A nanobody at the surface of MoeB

The starting design was a 113-residue nanobody, modelled with its three CDR loops and part of its framework lying against the molybdopterin biosynthesis protein MoeB from Gimesia, or possibly one domain of it. No experiment stands behind these structures or binding outcomes; all are predictions.

Target sequence: MQTISTTELRGKMQRNEKGILVNTLTQDEFEKAHIPNSLNIPEQQDDFVSQVEQAAGSKELPVIVYCASQECGSSEQAAQKLEQAGFSNVYDYEGGANSWSEAGEQLVAGA

Starting nanobody: QVQLQESGGGLVQAGGSLRLSCAASGNTENIYVIGWYRQAPGKEREFVAAITYAGYETYADSVKGRFTISRDNAKNTVYLQMNSLKPEDTAVYYCASLLSSYWGQGTQVTVSS

Predicted complex (target, then binder):
């Protein structure tokens, strides 16, 4: 399983790299705070893998998963599910929304 | 580098419709997700809708059934069709890309009762 730091995620965004950023929390938590332009696909839902594949359009597109903080386990579980399903470029942003905010980056709300 | 430009805002009566556009320029080959956010006076910026290059759409609950996001990949443009507008939809609407750390300038939507 590949992990990335806040600095690495910021760099991917600055370099305009291909990929999607997936928030694995419930819709309620996503709506409270999330990284701009991330997609909410909860890890716990039964169709998680198929929804990520629909969003990405292939299993080869880079997919970065994150949740609230380093202590949140849903992004690691999400990354494992995706890798087991044959996704070839999966990254876990373990620090999550909390690390993003602590580094001075903005979070947005959904409602 | 990528630049995003919103257009299509304006004044409309409640129940009316508007279509917003977000045109992307520059190094657009890797723009995978474009989203719309809005900010009403005195409120936090909030998610409205997003679309992936593959056409996967997601919406905030407050706009489901009234707003439709769509994408023309050949023109690098994303559209937000807003129907059945309410005064509560009054806001500055911004588009943003995952691969950009900056927002567009915004376009004002004002819905009169």
């Amino acid at each position: 399983m590949q992990t990335i730091s806040t600095t690495e995620l910021r760099g991917k965004m600055q370099r305009n790299e291909k990929g999607i950023l997936v928030n694995t929390l419930t819709q309620d938590e996503f709506e409270k705070a999330h990284i701009p332009n991330s997609l909410n696909i909860p890890e716990q839902q039964d169709d998680f893998v198929s929804q990520v594949e629909q969003a990405a359009g292939s299993k080869e597109l880079p997919v970065i998963v994150y949740c609230a903080s380093q202590e949140c386990g849903s992004s690691e579980q999400a990354a494992q599910k995706l890798e087991q399903a044959g996704f070839s470029n999966v990254y876990d942003y373990e620090g999550g929304a909390n690390s993003w905010s602590e580094a001075g980056e903005q979070l947005v709300a959904g409602a | 580098q990528v630049q995003l430009q919103e257009s299509g805002g304006g004044l409309v009566q409640a129940g009316g419709s508007l279509r917003l556009s977000c045109a992307a320029s520059g190094n657009t080959e890797n723009i995978y997700v474009i989203g719309w956010y809005r900010q009403a006076p005195g409120k936090e910026r909030e998610f409205v809708a997003a679309i992936t290059y593959a056409g996967y759409e997601t919406y905030a609950d407050s706009v489901k059934g009234r707003f439709t996001i769509s994408r023309d990949n050949a023109k690098n443009t994303v559209y937000l069709q807003m129907n059945s507008l309410k005064p509560e939809d009054t806001a500055v609407y911004y588009c943003a890309s995952l691969l950009s750390s900056y927002w567009g300038q915004g376009t004002q939507v004002t819905v009169s009762s």

Numbering runs sequentially along each chain, without an antibody scheme. In the starting pose, CDR1 reached target N16, K18 and N37, CDR2 lay against target L39, Q51, Q54 and A55, and CDR3 met target M13 and N37. The framework covered target P36 and the stretch from V108 to G110. Each design was made from the best so far, the incumbent, and every substitution was in the binder.

The first design carried L99A in CDR3, where the leucine had rested against target M13. Under L99A, the predicted affinity moved upward. The alanine sat against target N16, while binder V33 shifted its packing from target N37 to L39 and binder G35 lost a backbone hydrogen bond to target N37. A smaller side chain may have let the loops settle more comfortably. This became the incumbent.

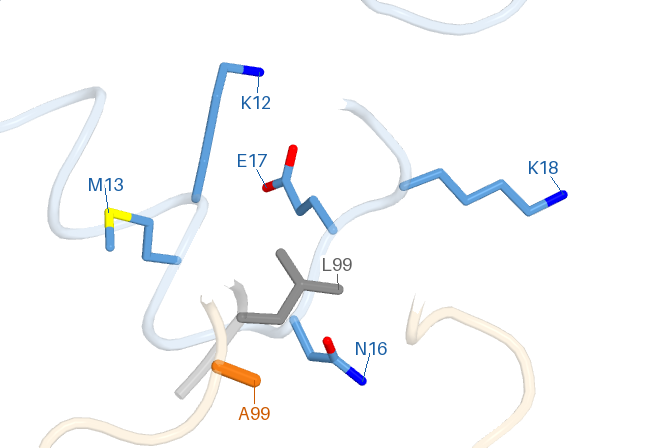
L99A near target M13 and N16, with the old side chain in gray, the new one in orange and target residues in blue. In every panel, a dashed line is a polar contact in that particular model; a bond that most other predictions lack is treated as absent in the text.

Next came G35L/A54N/Y56R. Binder G35 had only brushed target N37, and A54 the stretch from target Q54 to G57, whereas Y56 had hydrogen-bonded to target Q51 and lain against Q54 and A55. These substitutions left the nanobody a far weaker predicted binder, with no reliable pose. Losing the tyrosine's fit against that helix was one possible cause, but the effects could not be separated.

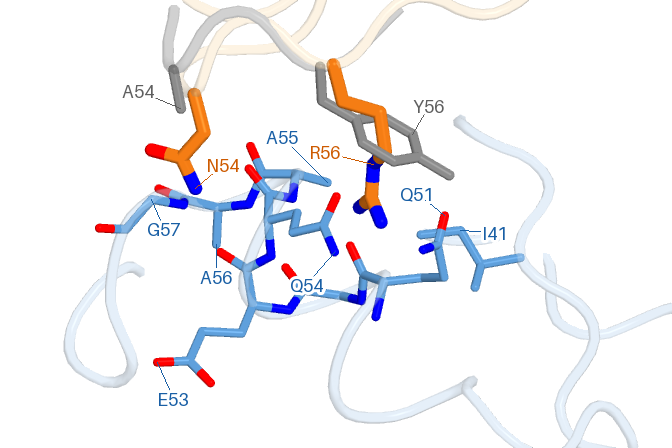
Y56R and A54N, overlaid on the earlier pose, beside target I41 and Q51 through G57.

In Y32W/I34P/Y56N, the same tyrosine changed along with binder Y32, which had leaned on target K18 and L61, and I34, which had grazed target N37. The computed outcome for engagement was a large loss, and the binder could not be placed with confidence. Proline may have distorted the backbone, and asparagine offered little of the tyrosine's packing surface.

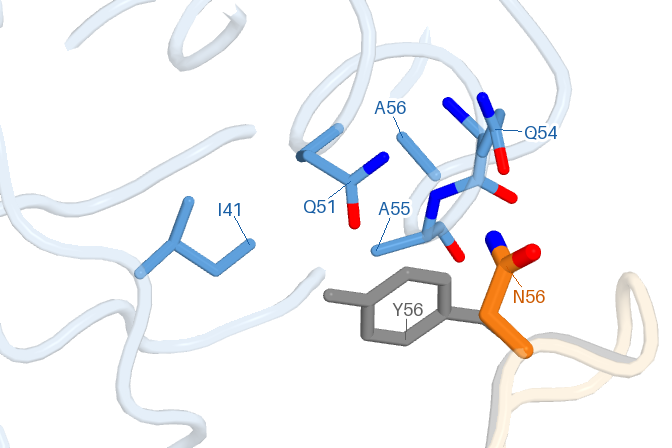
Y56N, superimposed on the earlier pose, with target I41, Q51, Q54 and A55.

G35E put an acidic side chain on the CDR1 glycine that had skimmed target N37. Under G35E, the modelled affinity moved downward. The glutamate pressed against target N37 and hydrogen-bonded to its backbone, but binder L98 lost contact with target L21. The new bond perhaps did not repay the cost of fitting a charged group into a tight space.

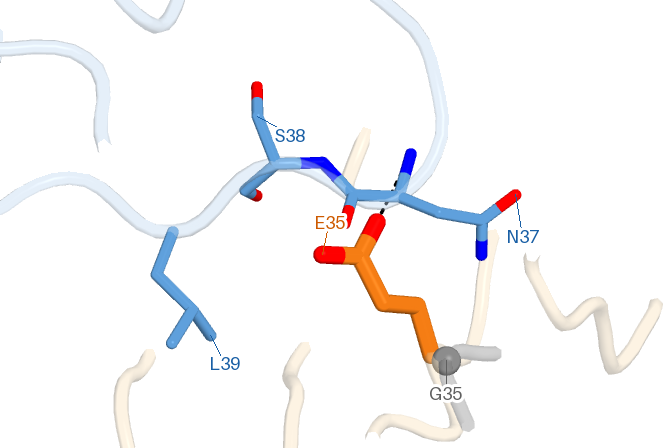
G35E beside target N37, S38 and L39.

Y32N replaced the CDR1 ring that had lain against target K18 and L61. It left the nanobody a stronger binder in the prediction. The asparagine packed against target I20, and binder S97 gained a backbone hydrogen bond to target N37, suggesting that the shorter residue allowed closer seating. Y32N joined L99A in the incumbent.

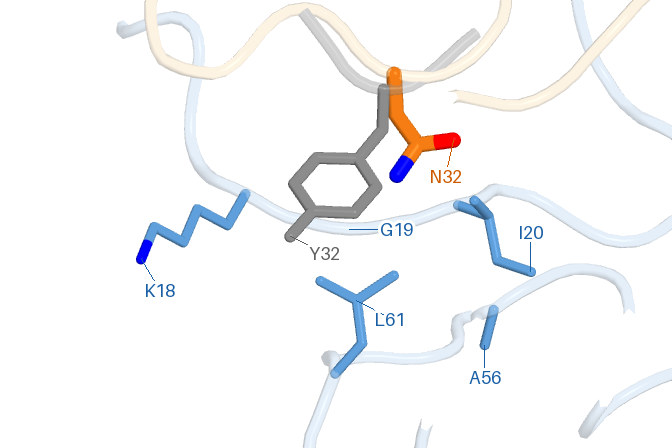
Y32N among target K18, I20 and L61.

E29N/T58L/S100G changed a residue in each CDR. Binder E29 and S100 had made no lasting contact, and T58 had just reached target L39. The predicted outcome was an improvement. N29 remained free, while L58 nestled against target F30, L39 and N40, and the backbones of binder G100 and L98 bonded to target N37. Leucine plausibly suited that largely hydrophobic patch, and glycine may have eased the CDR3 turn, though neither was tested alone. All three substitutions were carried forward.

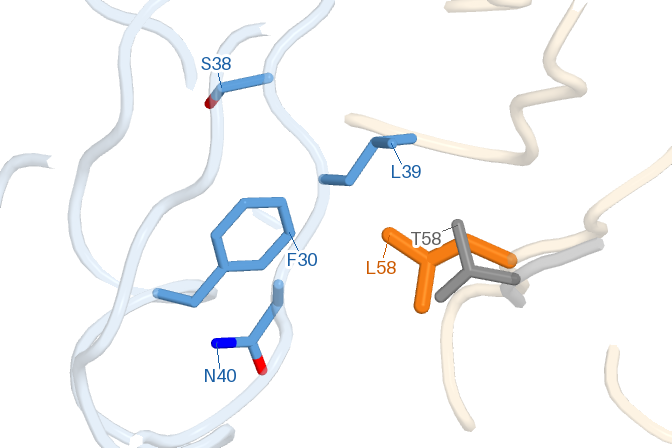
T58L with target F30, L39 and N40.

Y56D altered only the CDR2 tyrosine, which by then covered target I41, Q54 and A55 and bonded to Q51. Under Y56D, the expected affinity fell steeply, and no trustworthy pose emerged. A short, charged side chain probably could not replace a broad ring on this surface, a reading consistent with the earlier designs carrying arginine or asparagine here.

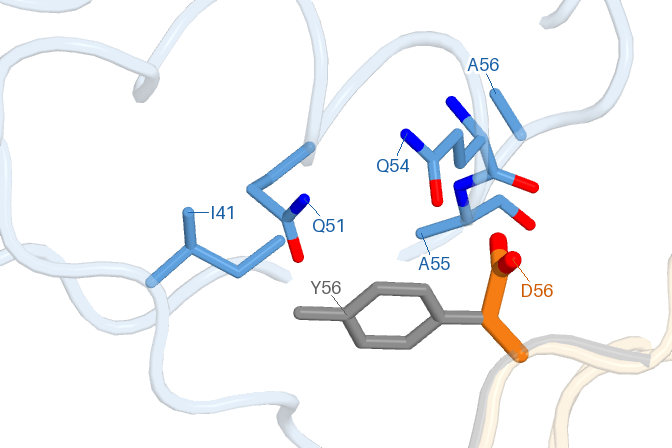
Y56D, laid onto the earlier pose, facing target I41, Q51, Q54 and A55.

S97H/G100L enlarged two CDR3 residues whose backbones had hydrogen-bonded to target N37. The pair left a much weaker binder in the model. H97 only grazed target N16 and N37, L100 hardly met target M13, and binder L98 and A99 also lost their backbone bonds to N37. Although binder G35 gained such a bond, the added bulk seemed to keep CDR3 from wrapping around that asparagine.

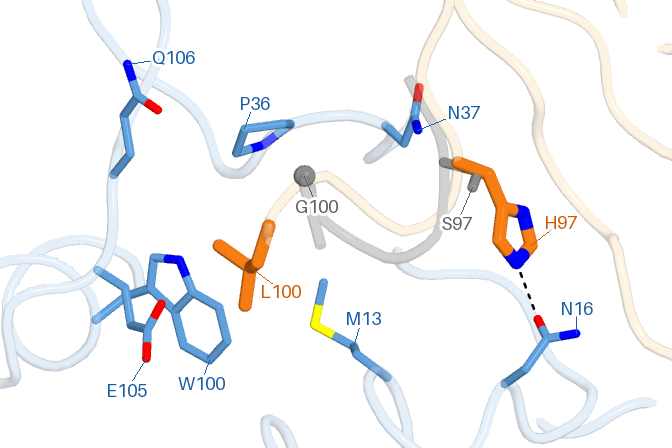
S97H and G100L near target M13, N16, P36 and N37.

In N30G/L98S, binder N30 had lain against target N16 and K18 and bonded to the N16 backbone, while L98 had touched target N16 and made a backbone bond to N37. The outcome for predicted engagement was a gain. G30 kept only glancing contact, but S98 retained the backbone bond, hydrogen-bonded to target N16 and packed against M13. Binder Y102 also gained a bond to the backbone of target Q14. The small polar serine may have fitted better here, although the glycine could have contributed. Both entered the incumbent.

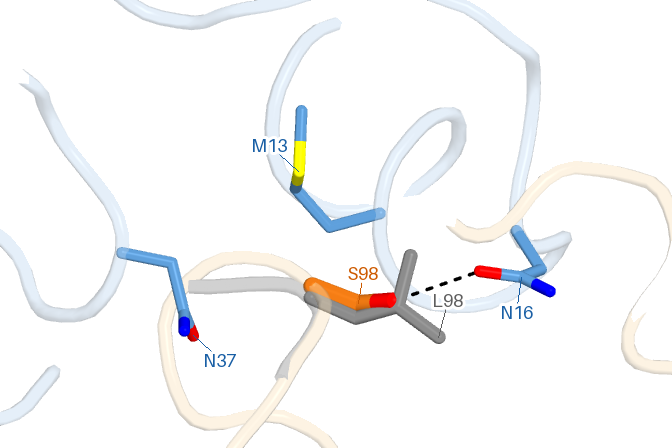
L98S with target M13, N16 and N37.

I34M/A54S/A99S followed. Binder I34 had lightly touched target N37, and A54 the region around target A55, while A99 had rested on target M13 with its backbone bonded to N37. Under these substitutions, the computed affinity dropped sharply. M34 still made little contact, and S54 gained bonds to the backbone of target Q54 and A55. S99 stayed on target M13, but binder positions 97 to 99 lost their backbone bonds to target N37, which probably outweighed the gains.

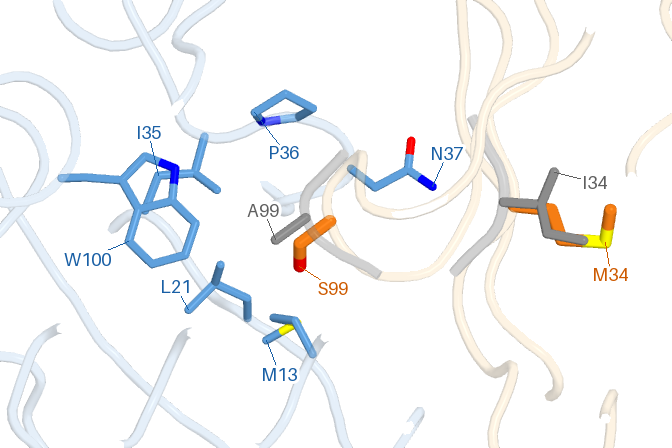
A99S and I34M near target M13, L21 and N37.

N29E/G35L changed two CDR1 residues that had only brushed target K18 and N37, respectively. It left the nanobody a far weaker predicted binder. E29 remained peripheral, while L35 packed against target N37. Binder V33, Y37 and F47 lost their packing with target N37, P36 and H34, respectively. Together with G35E, this suggested that a large side chain at position 35 disturbed its neighbours, though N29E may have shared the blame.

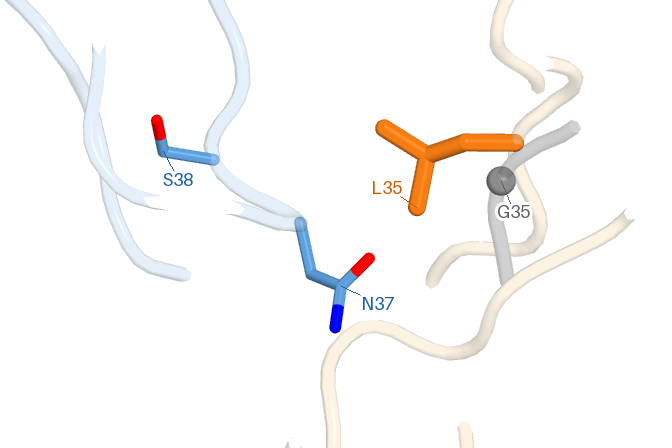
G35L beside target N37 and S38.

Y102S shortened the CDR3 tyrosine that had hydrogen-bonded to the backbone of target Q14. The modelled outcome was a heavy loss of engagement. Serine made no persistent contact, and binder S98, A99 and G100 lost their backbone bonds to target N37. The tyrosine's reach may therefore have braced the whole loop.

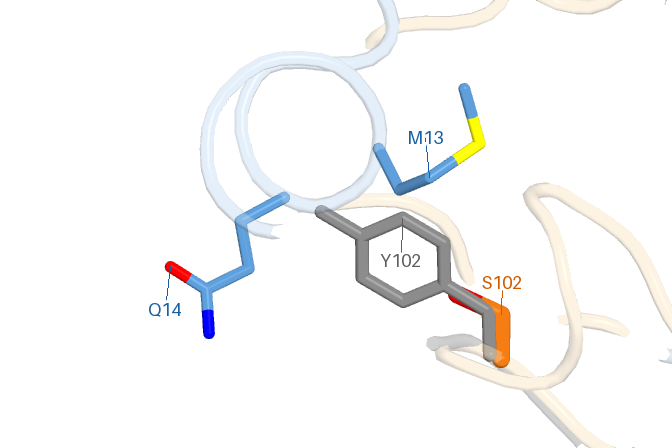
Y102S with target M13 and Q14.

A99M lengthened the alanine that had sat against target M13 and bonded through its backbone to N37. Under A99M, the predicted affinity moved far downward. Methionine reached target L9, M13 and L21, but the backbone bonds from binder positions 98 and 99 to target N37 disappeared, as did the bond from binder Y102 to target Q14. Extra hydrophobic contact apparently came at the expense of loop geometry, in keeping with alanine's earlier advantage over leucine.

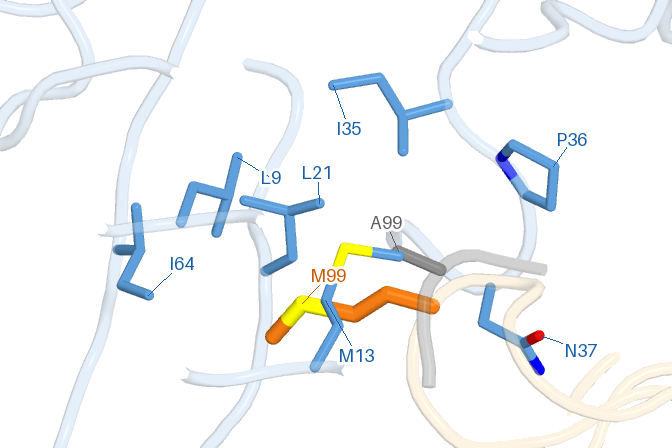
A99M among target L9, M13, L21 and N37.

In I31E/N32M/Y102R, binder I31 had grazed target N16, N32 had leaned on target I20, and Y102 had bonded to target Q14. The combination left a much weaker computed binder with no dependable pose. Removing Y102 had already been costly alone, but there were no reliable contacts from which to apportion this loss.

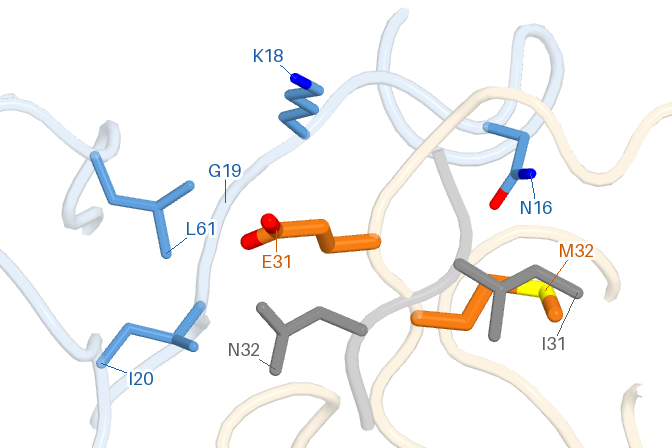
I31E and N32M near target N16, K18, I20 and L61.

T52V exchanged a hydroxyl for a methyl group in CDR2, where the threonine had packed against target L39 and A55 and bonded to the A55 backbone. The outcome for expected engagement was a large loss. Valine kept only the contact with target L39, while binder N32 and V33 lost their packing with target I20 and L39, respectively. Because the two side chains are so similar in size, the missing hydrogen bond was the likely cause.

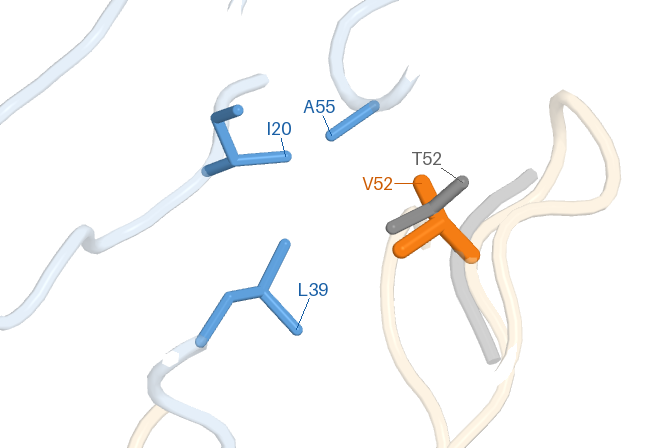
T52V with target I20, L39 and A55.

In N29Y/V33I/S98G, binder N29 had skimmed target K18, V33 had lain against target N37 and L39, and S98 had touched target M13 and bonded to N16 and N37. Under these substitutions, the predicted affinity moved downward, and the pose shifted. Y29 packed against target K18 and I33 added a backbone bond to target N37, but G98 made almost no contact, and binder Y37 lost its hold on target P36 and N37. Losing the serine may have loosened CDR3, though no substitution was isolated.

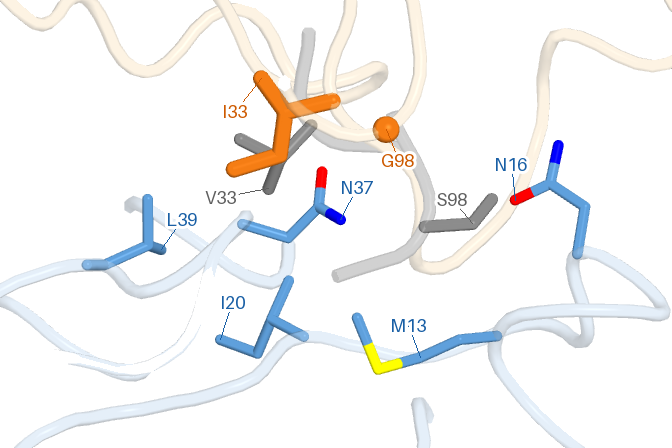
V33I and S98G near target M13, N16, N37 and L39.

The best design overall was therefore the incumbent carrying E29N/N30G/Y32N/T58L/L98S/L99A/S100G. It was predicted to bind far better than the start, and its interface was modelled with confidence.

Final nanobody: QVQLQESGGGLVQAGGSLRLSCAASGNTNGINVIGWYRQAPGKEREFVAAITYAGYELYADSVKGRFTISRDNAKNTVYLQMNSLKPEDTAVYYCASSAGSYWGQGTQVTVSS

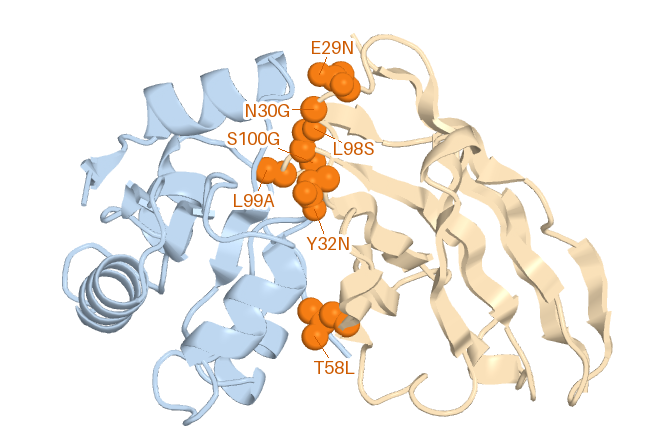
The final complex, with the target in pale blue, the binder in pale orange and side chains that differ from the start as orange spheres.

Above all, the predictions favored a CDR3 whose backbone, from binder A96 through G100, could hydrogen-bond to target N37. That arrangement went with small residues, namely serines at 97 and 98, alanine at 99 and glycine at 100, and with tyrosine at 102 reaching target Q14. In CDR2 they favored a threonine hydroxyl at 52 for the backbone of target A55, tyrosine at 56 against the helix bearing target Q51, and probably leucine at 58 on target F30 and L39. In CDR1 they preferred asparagine to tyrosine at 32, and glycine at 35. Binder framework residues Y37 and F47 supplied aromatic packing and bonds to the target backbone, but were never varied.

The predictions argued against bulk at binder position 35 or within the CDR3 turn, and against giving up T52, Y56 or Y102. A new local contact was generally a poor trade when it cost CDR3 its backbone hydrogen bonds to target N37.